Interviewer: The target is a putative pre-16S rRNA nuclease from the Terrabacteria group.

Target sequence: MIYLGLDLGSKTLGISISDRTSTIATSLDVIRYKDYDDLLESLSKIVIERKVDSFVLGNPINLDGSLSKRSEETFKFKKLLEEKFSKDVYMQDERLSTVEAERILISNDTKRKNRKKVIDKVAATIILQGYLDRSNNEK

Starting minibinder: QEIFEIIFYILLRLYAFVRRILYRYEKYSKSGESVKVIKILRAILRILIILIILLLELIEELEEQ

A model of the two together, with the target as the first chain:
Amino acid sequence: MIYLGLDLGSKTLGISISDRTSTIATSLDVIRYKDYDDLLESLSKIVIERKVDSFVLGNPINLDGSLSKRSEETFKFKKLLEEKFSKDVYMQDERLSTVEAERILISNDTKRKNRKKVIDKVAATIILQGYLDRSNNEK
Amino acid sequence: QEIFEIIFYILLRLYAFVRRILYRYEKYSKSGESVKVIKILRAILRILIILIILLLELIEELEEQ
């Protein structure tokens, strides 16, 4: 079963993909988008090309475990994915993914060309790998 | 290079493992000793995610060459 891992940002979507055995997550891409229609069209190409079976969408909760404003927007996106693709969308709760790491790297003058793109890819990969590991342990 | 990709995968699995332990402590433990463990686990996760980001940056730079 091939899963697509998604980390929804305000202007970007980080994307990871599983292998066919649903064991290993790898970084795939980052899509920059202006609206959800454009984003869903871009995703449709990946879903068809890579024969994706299901989605894993990161749910960014606050450090205290409460739902964030981003979590509410993320649930709206979940419904759009379900409607567009008629595929299951699994939510993976996560806290403090990469924001603090980005601040530390910047504050220590460690700047790189594609830092933000790499961070978004890592976030999507962590989300998917966390889901795959938990899912395989429950079987 | 293949060795860096293997290290990247290992760090990812370690991150997921530590994150799972932290989640259990945050959900089920309320003692003062649990607060200290939670702080240590969060520090470990911070270090791991920084290493993962830096390693992926390195892997992608090497692929561009």
């Amino acid at each position: 079963m091939i899963y697509l891992g998604l980390d929804l940002g305000s202007k970007t979507l980080g994307i990871s993909i599983s292998d066919r055995t649903s064991t290993i997550a790898t970084s795939l891409d980052v899509i920059r988008y202006k609206d959800y229609d454009d984003l869903l069209e871009s995703l449709s190409k990946i879903v068809i090309e890579r024969k994706v079976d299901s989605f894993v969408l990161g749910n960014p909760i606050n450090l205290d475990g409460s739902l964030s404003k981003r979590s509410e927007e993320t649930f709206k996106f979940k419904k759009l994915l379900e409607e567009k693709f008629s595929k299951d969308v699994y939510m993976q709760d996560e806290r403090l993914s990469t924001v603090e790491a980005e601040r530390i790297l910047i504050s220590n003058d460690t700047k790189r060309k594609n830092r933000k793109k790499v961070i978004d890819k890592v976030a999507a990969t962590i989300i998917l790998q966390g889901y795959l590991d938990r899912s395989n342990n429950e079987k | 290079q293949e060795i860096f990709e293997i290290i990247f995968y290992i760090l990812l699995r370690l991150y997921a493992f530590v994150r799972r332990i932290l989640y259990r402590y945050e959900k089920y433990s309320k003692s003062g000793e649990s607060v200290k463990v939670i702080k240590i686990l969060r520090a470990i996760l911070r270090i791991l995610i920084i290493l993962i980001i830096l390693l992926l940056e390195l892997i992608e730079e090497l692929e561009e060459q």

Designer: All structures and binding effects here are computed; none are measured.

Interviewer: Is the binder's I49->F variant predicted to bind less well than the start?

Designer: No, better binding is predicted. In the binder's second helix, I49 lies against target T98, A101 and I126. Phenylalanine keeps these and reaches L96, V122 and A123, so the ring probably fills spare hydrophobic space. This variant becomes the reference.

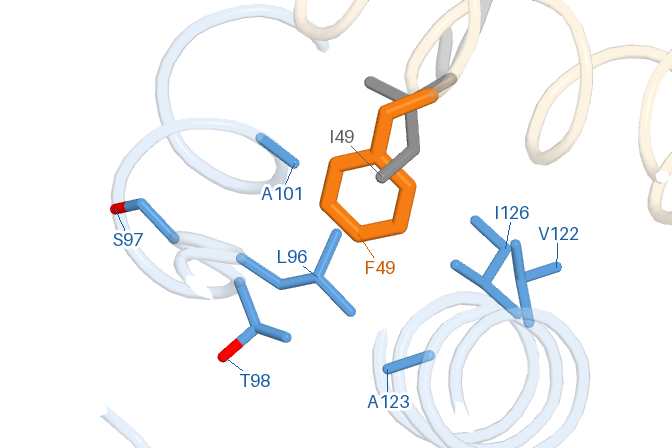
I49->F near target L96, T98, V122 and I126, with the old side chain gray, the new one orange and target residues blue. The close-ups each come from a single predicted structure, whose polar contacts are dashed; some don't hold up in repeat predictions, and the text doesn't count them.

Interviewer: If Y9->M + Y15->F + R42->I were made, would the binder be expected to lose grip?

Designer: Yes, its predicted grip loosens sharply, leaving no reliable pose. In the reference, the first-helix tyrosines 9 and 15 touch target I24 and I126 respectively, while R42 on the second helix hydrogen-bonds to the target's L63 backbone. Isoleucine cannot make that bond, but any of the mutations could be responsible.

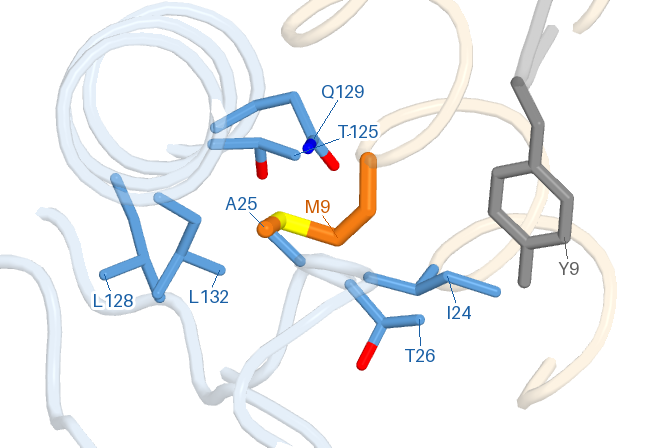
Y9->M overlaid on the earlier pose, near target I24, T125 and Q129.

Interviewer: How would I52->F + E60->G change the interaction?

Designer: It is predicted to weaken greatly, with no dependable placement. Both are in the second helix, where I52 meets target V122 and E60 pairs with target K121. The ring may crowd, while glycine removes a salt bridge and tends to destabilize helices.

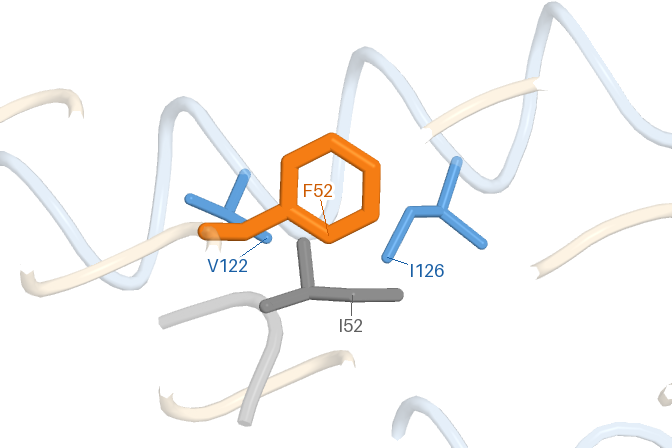
I52->F beside target V122 and I126.

Interviewer: What's the binding outcome of R13->Y + E26->A?

Designer: A large predicted reduction, without a credible pose. From the first helix, R13 forms a salt bridge with target D133, and E26 with target R95. Removing both charges may cost too much, though their separate effects are unknown.

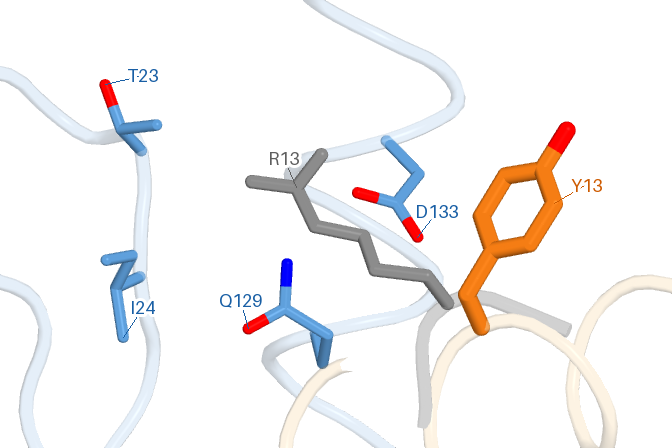
R13->Y near target I24, Q129 and D133.

Interviewer: Is weaker binding expected from I50->R?

Designer: Yes, it is predicted to be much weaker, and the model finds no convincing arrangement. I50, in the second helix, rests on target A101, I104 and L105. In this reference, that nonpolar patch seems a poor home for a charge.

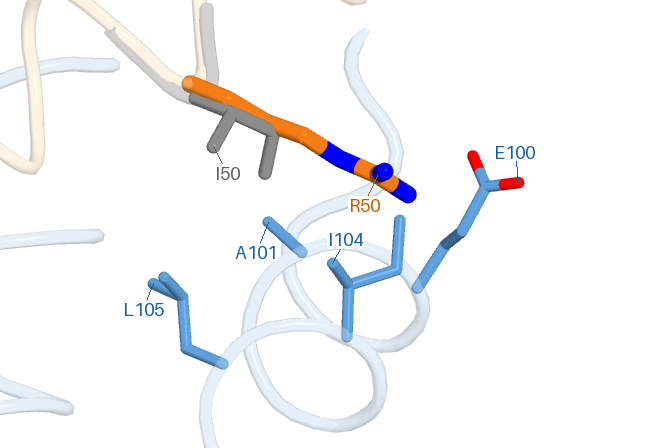
I50->R overlaid on the earlier pose, near target A101, I104 and L105.

Interviewer: Would I53->L loosen the binder's modelled grip?

Designer: Yes, considerably, by prediction. I53, also in the second helix, sits against target L105, I119 and V122. Leucine trades V122 for R115 and V118, and binder residues 49, 50 and 54 lose contacts too. Its branch lies farther from the backbone, which may disturb how the helix seats. The reference still carries only I49->F.

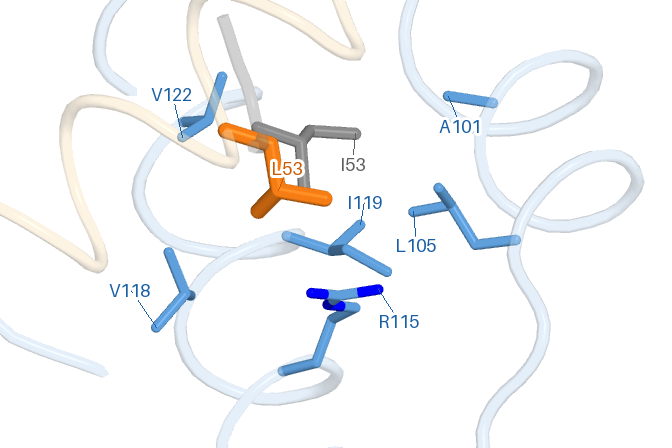
I53->L among target L105, R115, V118, I119 and V122.

Interviewer: How would I53->V change the interaction?

Designer: It is expected to strengthen it. Valine keeps target L105, I119 and V122, while binder F49 gains I119 and binder R19 pairs with target E94. Valine branches close to the backbone like isoleucine but is smaller, perhaps letting the helix settle better. This is the new reference.

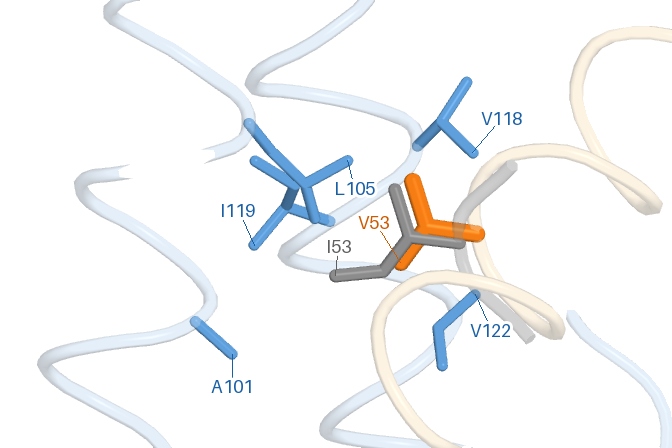
I53->V among target L105, I119 and V122.

Interviewer: What's the outcome of A16->N + R46->K?

Designer: A predicted improvement. In the first helix, A16 only grazes target D133, whereas asparagine hydrogen-bonds to the target's I126 backbone and touches G130. In the second, lysine keeps R46's contact with target A101 and adds a salt bridge to E100. Either polar gain could help, and both mutations join the reference.

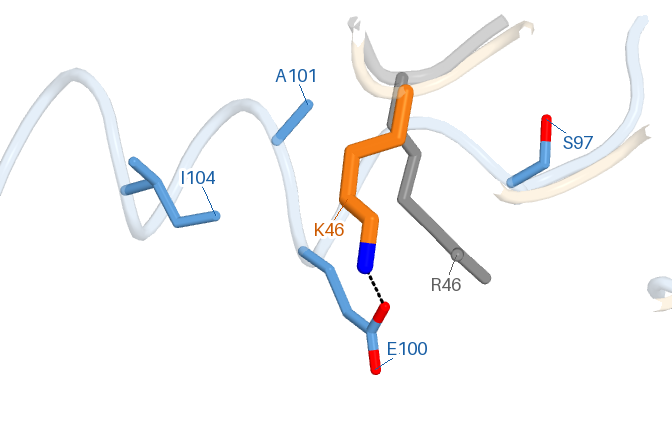
R46->K near target E100 and A101.

Interviewer: Would Q1->N + R42->F be expected to bind less well?

Designer: Yes, far less well in the prediction, with no trustworthy pose. Binder Q1, at the chain's tip, has no stable target contact, and R42 now just brushes target L63. Such sparse contacts don't explain the loss.

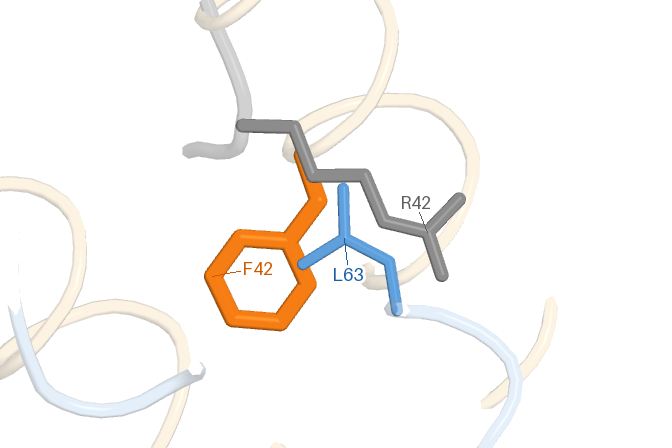
R42->F beside target L63.

Interviewer: Is L12->A + E61->P predicted to cost the binder grip?

Designer: Yes, the modelled grip loosens greatly. L12, in the first helix, covers target T125 and I126; alanine leaves both and touches only Q129. Position 61 makes no lasting contact before or after, but proline can disrupt the second helix's end. Lost packing and a strained backbone are both plausible causes.

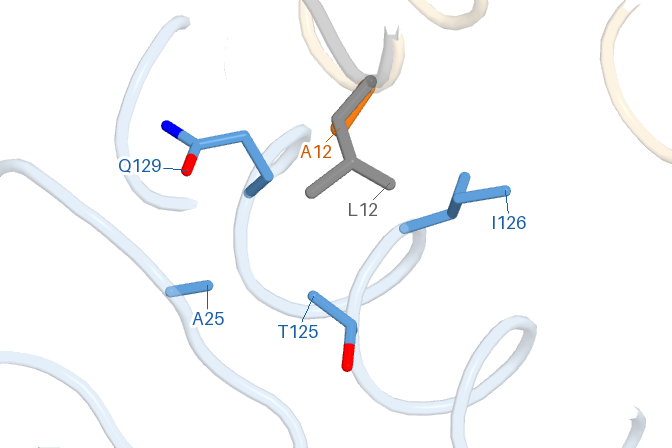
L12->A near target T125, I126 and Q129.

Interviewer: How would L12->V + E26->M + I50->R change the interaction?

Designer: The prediction is a stronger one, and this becomes the reference. V12 retains target T125 and I126 and adds Q129. M26 exchanges the salt bridge to target R95 for nonpolar contact with L96. R50 leaves the target's A101, I104 and L105 to pair with E102 and lean on I106. Binder Y15 also gains hydrogen bonds to target S97 and T98, while K46 loses its bridge to E100.

Arginine at 50 was very costly alone in an earlier reference, so its effect appears to depend on its surroundings, here including an acidic partner. No single mutation can claim the gain.

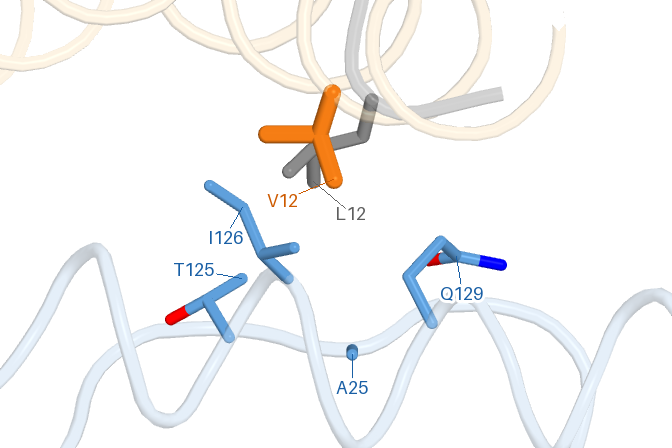
L12->V near target T125, I126 and Q129.

Interviewer: What's the outcome of R42->W?

Designer: A steep predicted reduction, with no settled pose. Binder R42 only skims target L96, so direct contacts offer little explanation. Its charge or flexibility may matter in a way a rigid ring cannot replace.

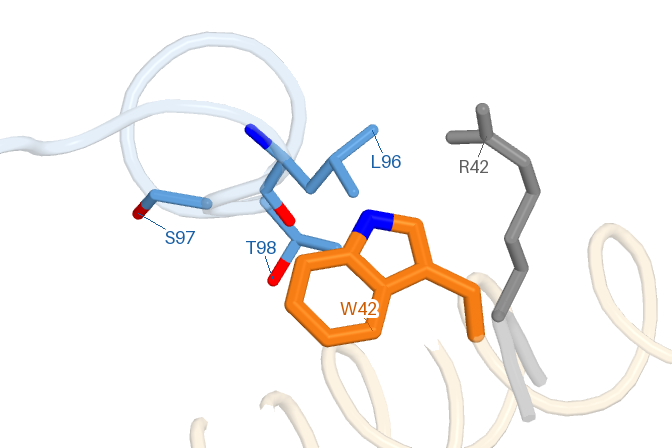
R42->W overlaid on the earlier pose, near target L96, S97 and T98.

Interviewer: Is weaker binding predicted for L22->V?

Designer: No, comparable binding is expected. Both side chains reach target L96 from the first helix, so the shorter hydrophobic one seems sufficient. The reference keeps leucine.

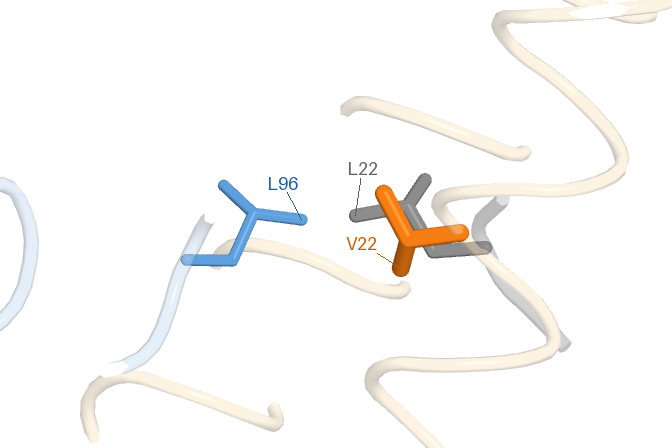
L22->V beside target L96.

Interviewer: Would the L56->Q variant be expected to lose grip?

Designer: No, its predicted grip stays about the same. At this second-helix position, glutamine gives up target S27 but keeps V118 and V122. The site may be exposed enough to accept a polar tip. It isn't carried forward.

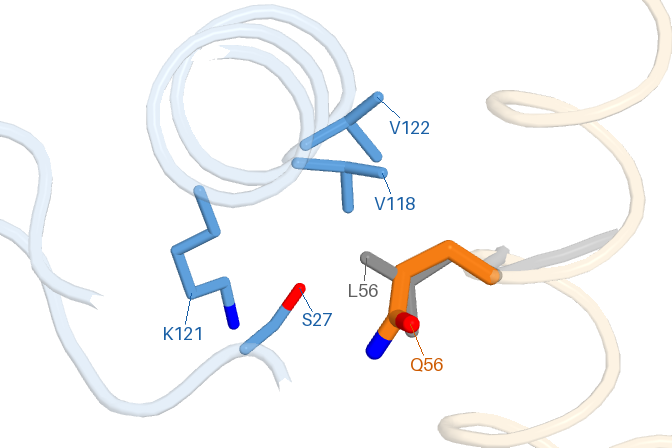
L56->Q near target S27, V118 and V122.

Interviewer: How would V35->K change the interaction?

Designer: It likely wouldn't, according to the model. Neither side chain at this second-helix position engages the target steadily, so the charge probably meets solvent. The reference stands.

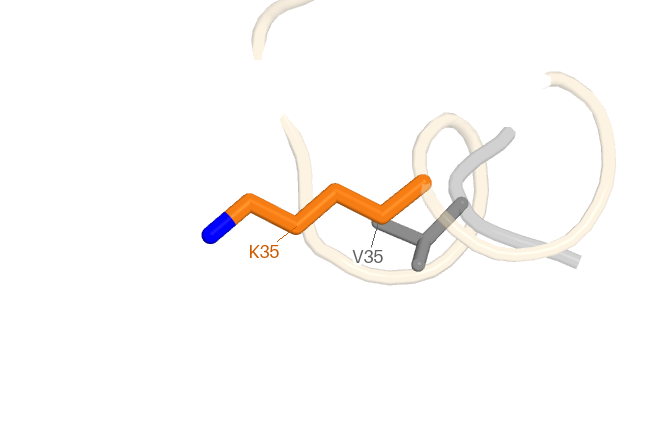
V35->K, with no target residue near enough to draw.

Interviewer: What's the outcome of Y23->D + S31->G + L56->Q?

Designer: No meaningful predicted shift. Y23, in the first helix, lies on target R95 and L96; aspartate drops L96 but forms a salt bridge with R95. Loop position 31 stays clear of the target, and Q56 again holds V118 and V122. Binder Y15 loses its hydrogen bonds, so gains and losses may cancel. None of these is kept.

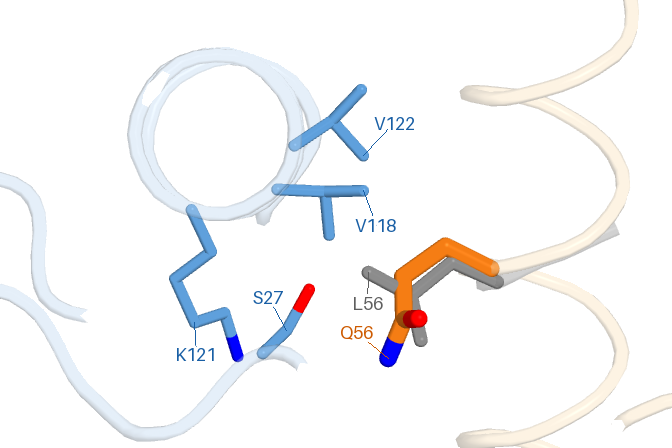
L56->Q near target S27, V118, K121 and V122.

Interviewer: Is S31->G + R42->F expected to bind less well?

Designer: Yes, much weaker binding is predicted, and the pose becomes uncertain. Binder S31 has no steady partner, and R42 only lightly meets target L96. Glycine at 31 was tolerated in the previous combination, which points toward position 42.

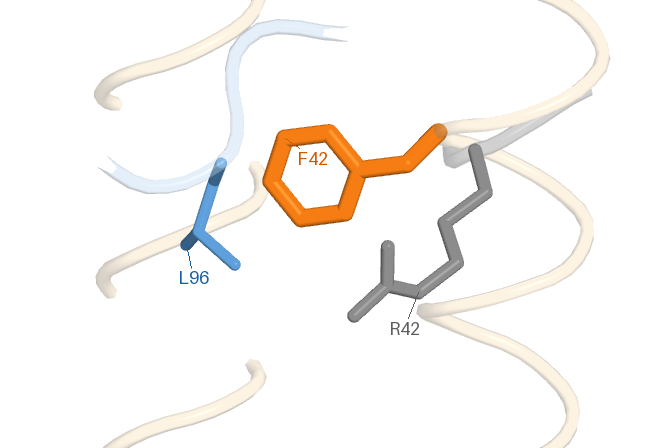
R42->F overlaid on the earlier pose, beside target L96.

Interviewer: Would R42->F alone loosen the modelled grip?

Designer: Yes, severely in the prediction, again with no reliable pose. Phenylalanine is thus enough to cause the loss, as tryptophan is. The arginine's faint contact with target L96 doesn't account for that sensitivity.

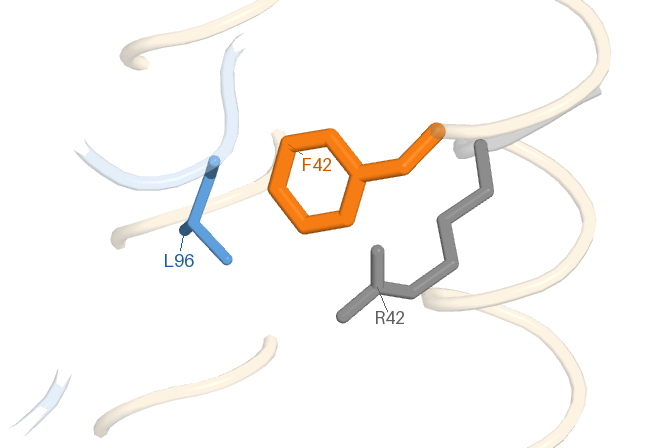
R42->F alone, overlaid on the earlier pose beside target L96.

Interviewer: How would Y23->D alone change the interaction?

Designer: Little change is expected. Aspartate again swaps contact with target L96 for a salt bridge to R95, and binder Y15 loses hydrogen bonds to target S97 and the T98 backbone. The trade seems roughly even, so the reference stays.

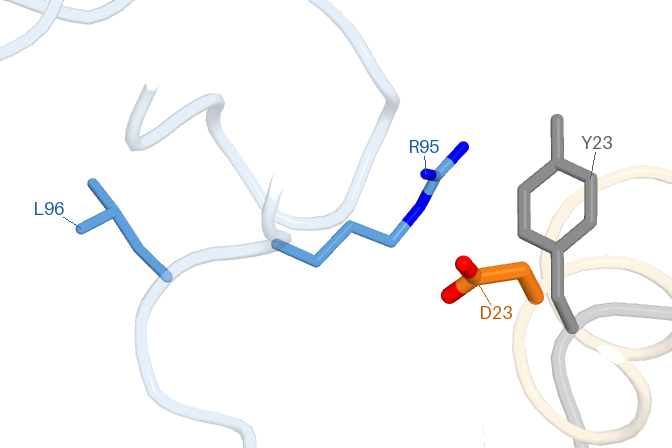
Y23->D beside target R95 and L96.

Interviewer: Which design comes out best overall?

Designer: The one carrying L12->V + A16->N + E26->M + R46->K + I49->F + I50->R + I53->V. It is predicted to bind far better than the start, with a confidently modelled interface.

Its sequence: QEIFEIIFYILVRLYNFVRRILYRYMKYSKSGESVKVIKILRAILKILFRLIVLLLELIEELEEQ

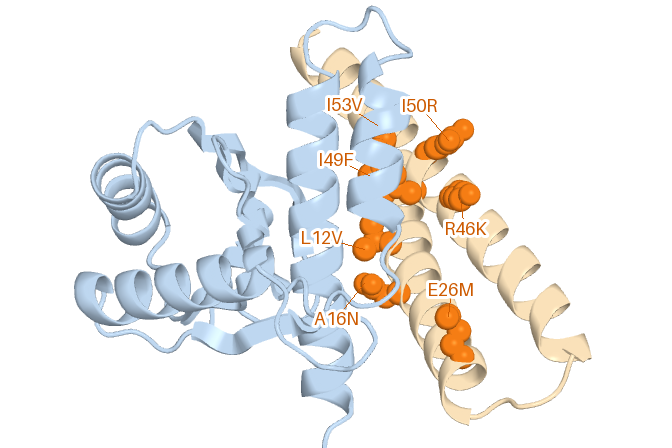
The whole final complex, with the target pale blue, the binder pale orange and side chains that differ from the start as orange spheres.

Interviewer: What does this target want from a binder?

Designer: The predictions favor a carefully sized hydrophobic core on the target's V99, I106, I119, V122 and I126. That means phenylalanine at binder 49 and valine at 53, the clearest individual gains, with isoleucine beside them at 52. Valine at binder 12 covers target T125 and I126, while binder L22 and M26 meet target L96.

Around that core, the favored design places hydrogen-bonding side chains: binder Y15 to target S97 and T98, and N16 and R19 to the target's backbone. Complementary charges complete it, with binder R13 facing target D133, R50 facing E102, E60 facing K121, and E57 and E61 facing R112. These polar contacts aren't individually shown to be necessary. Binder positions 22, 23, 35 and 56 tolerate the substitutions tried.

The predictions argue for keeping arginine at binder 42, and against aromatic rings there, leucine at 53, or arginine at 50 without supporting changes. They also disfavor the combinations that remove the charges at 13 and 26 together, or put glycine or proline near the second helix's end while altering the core.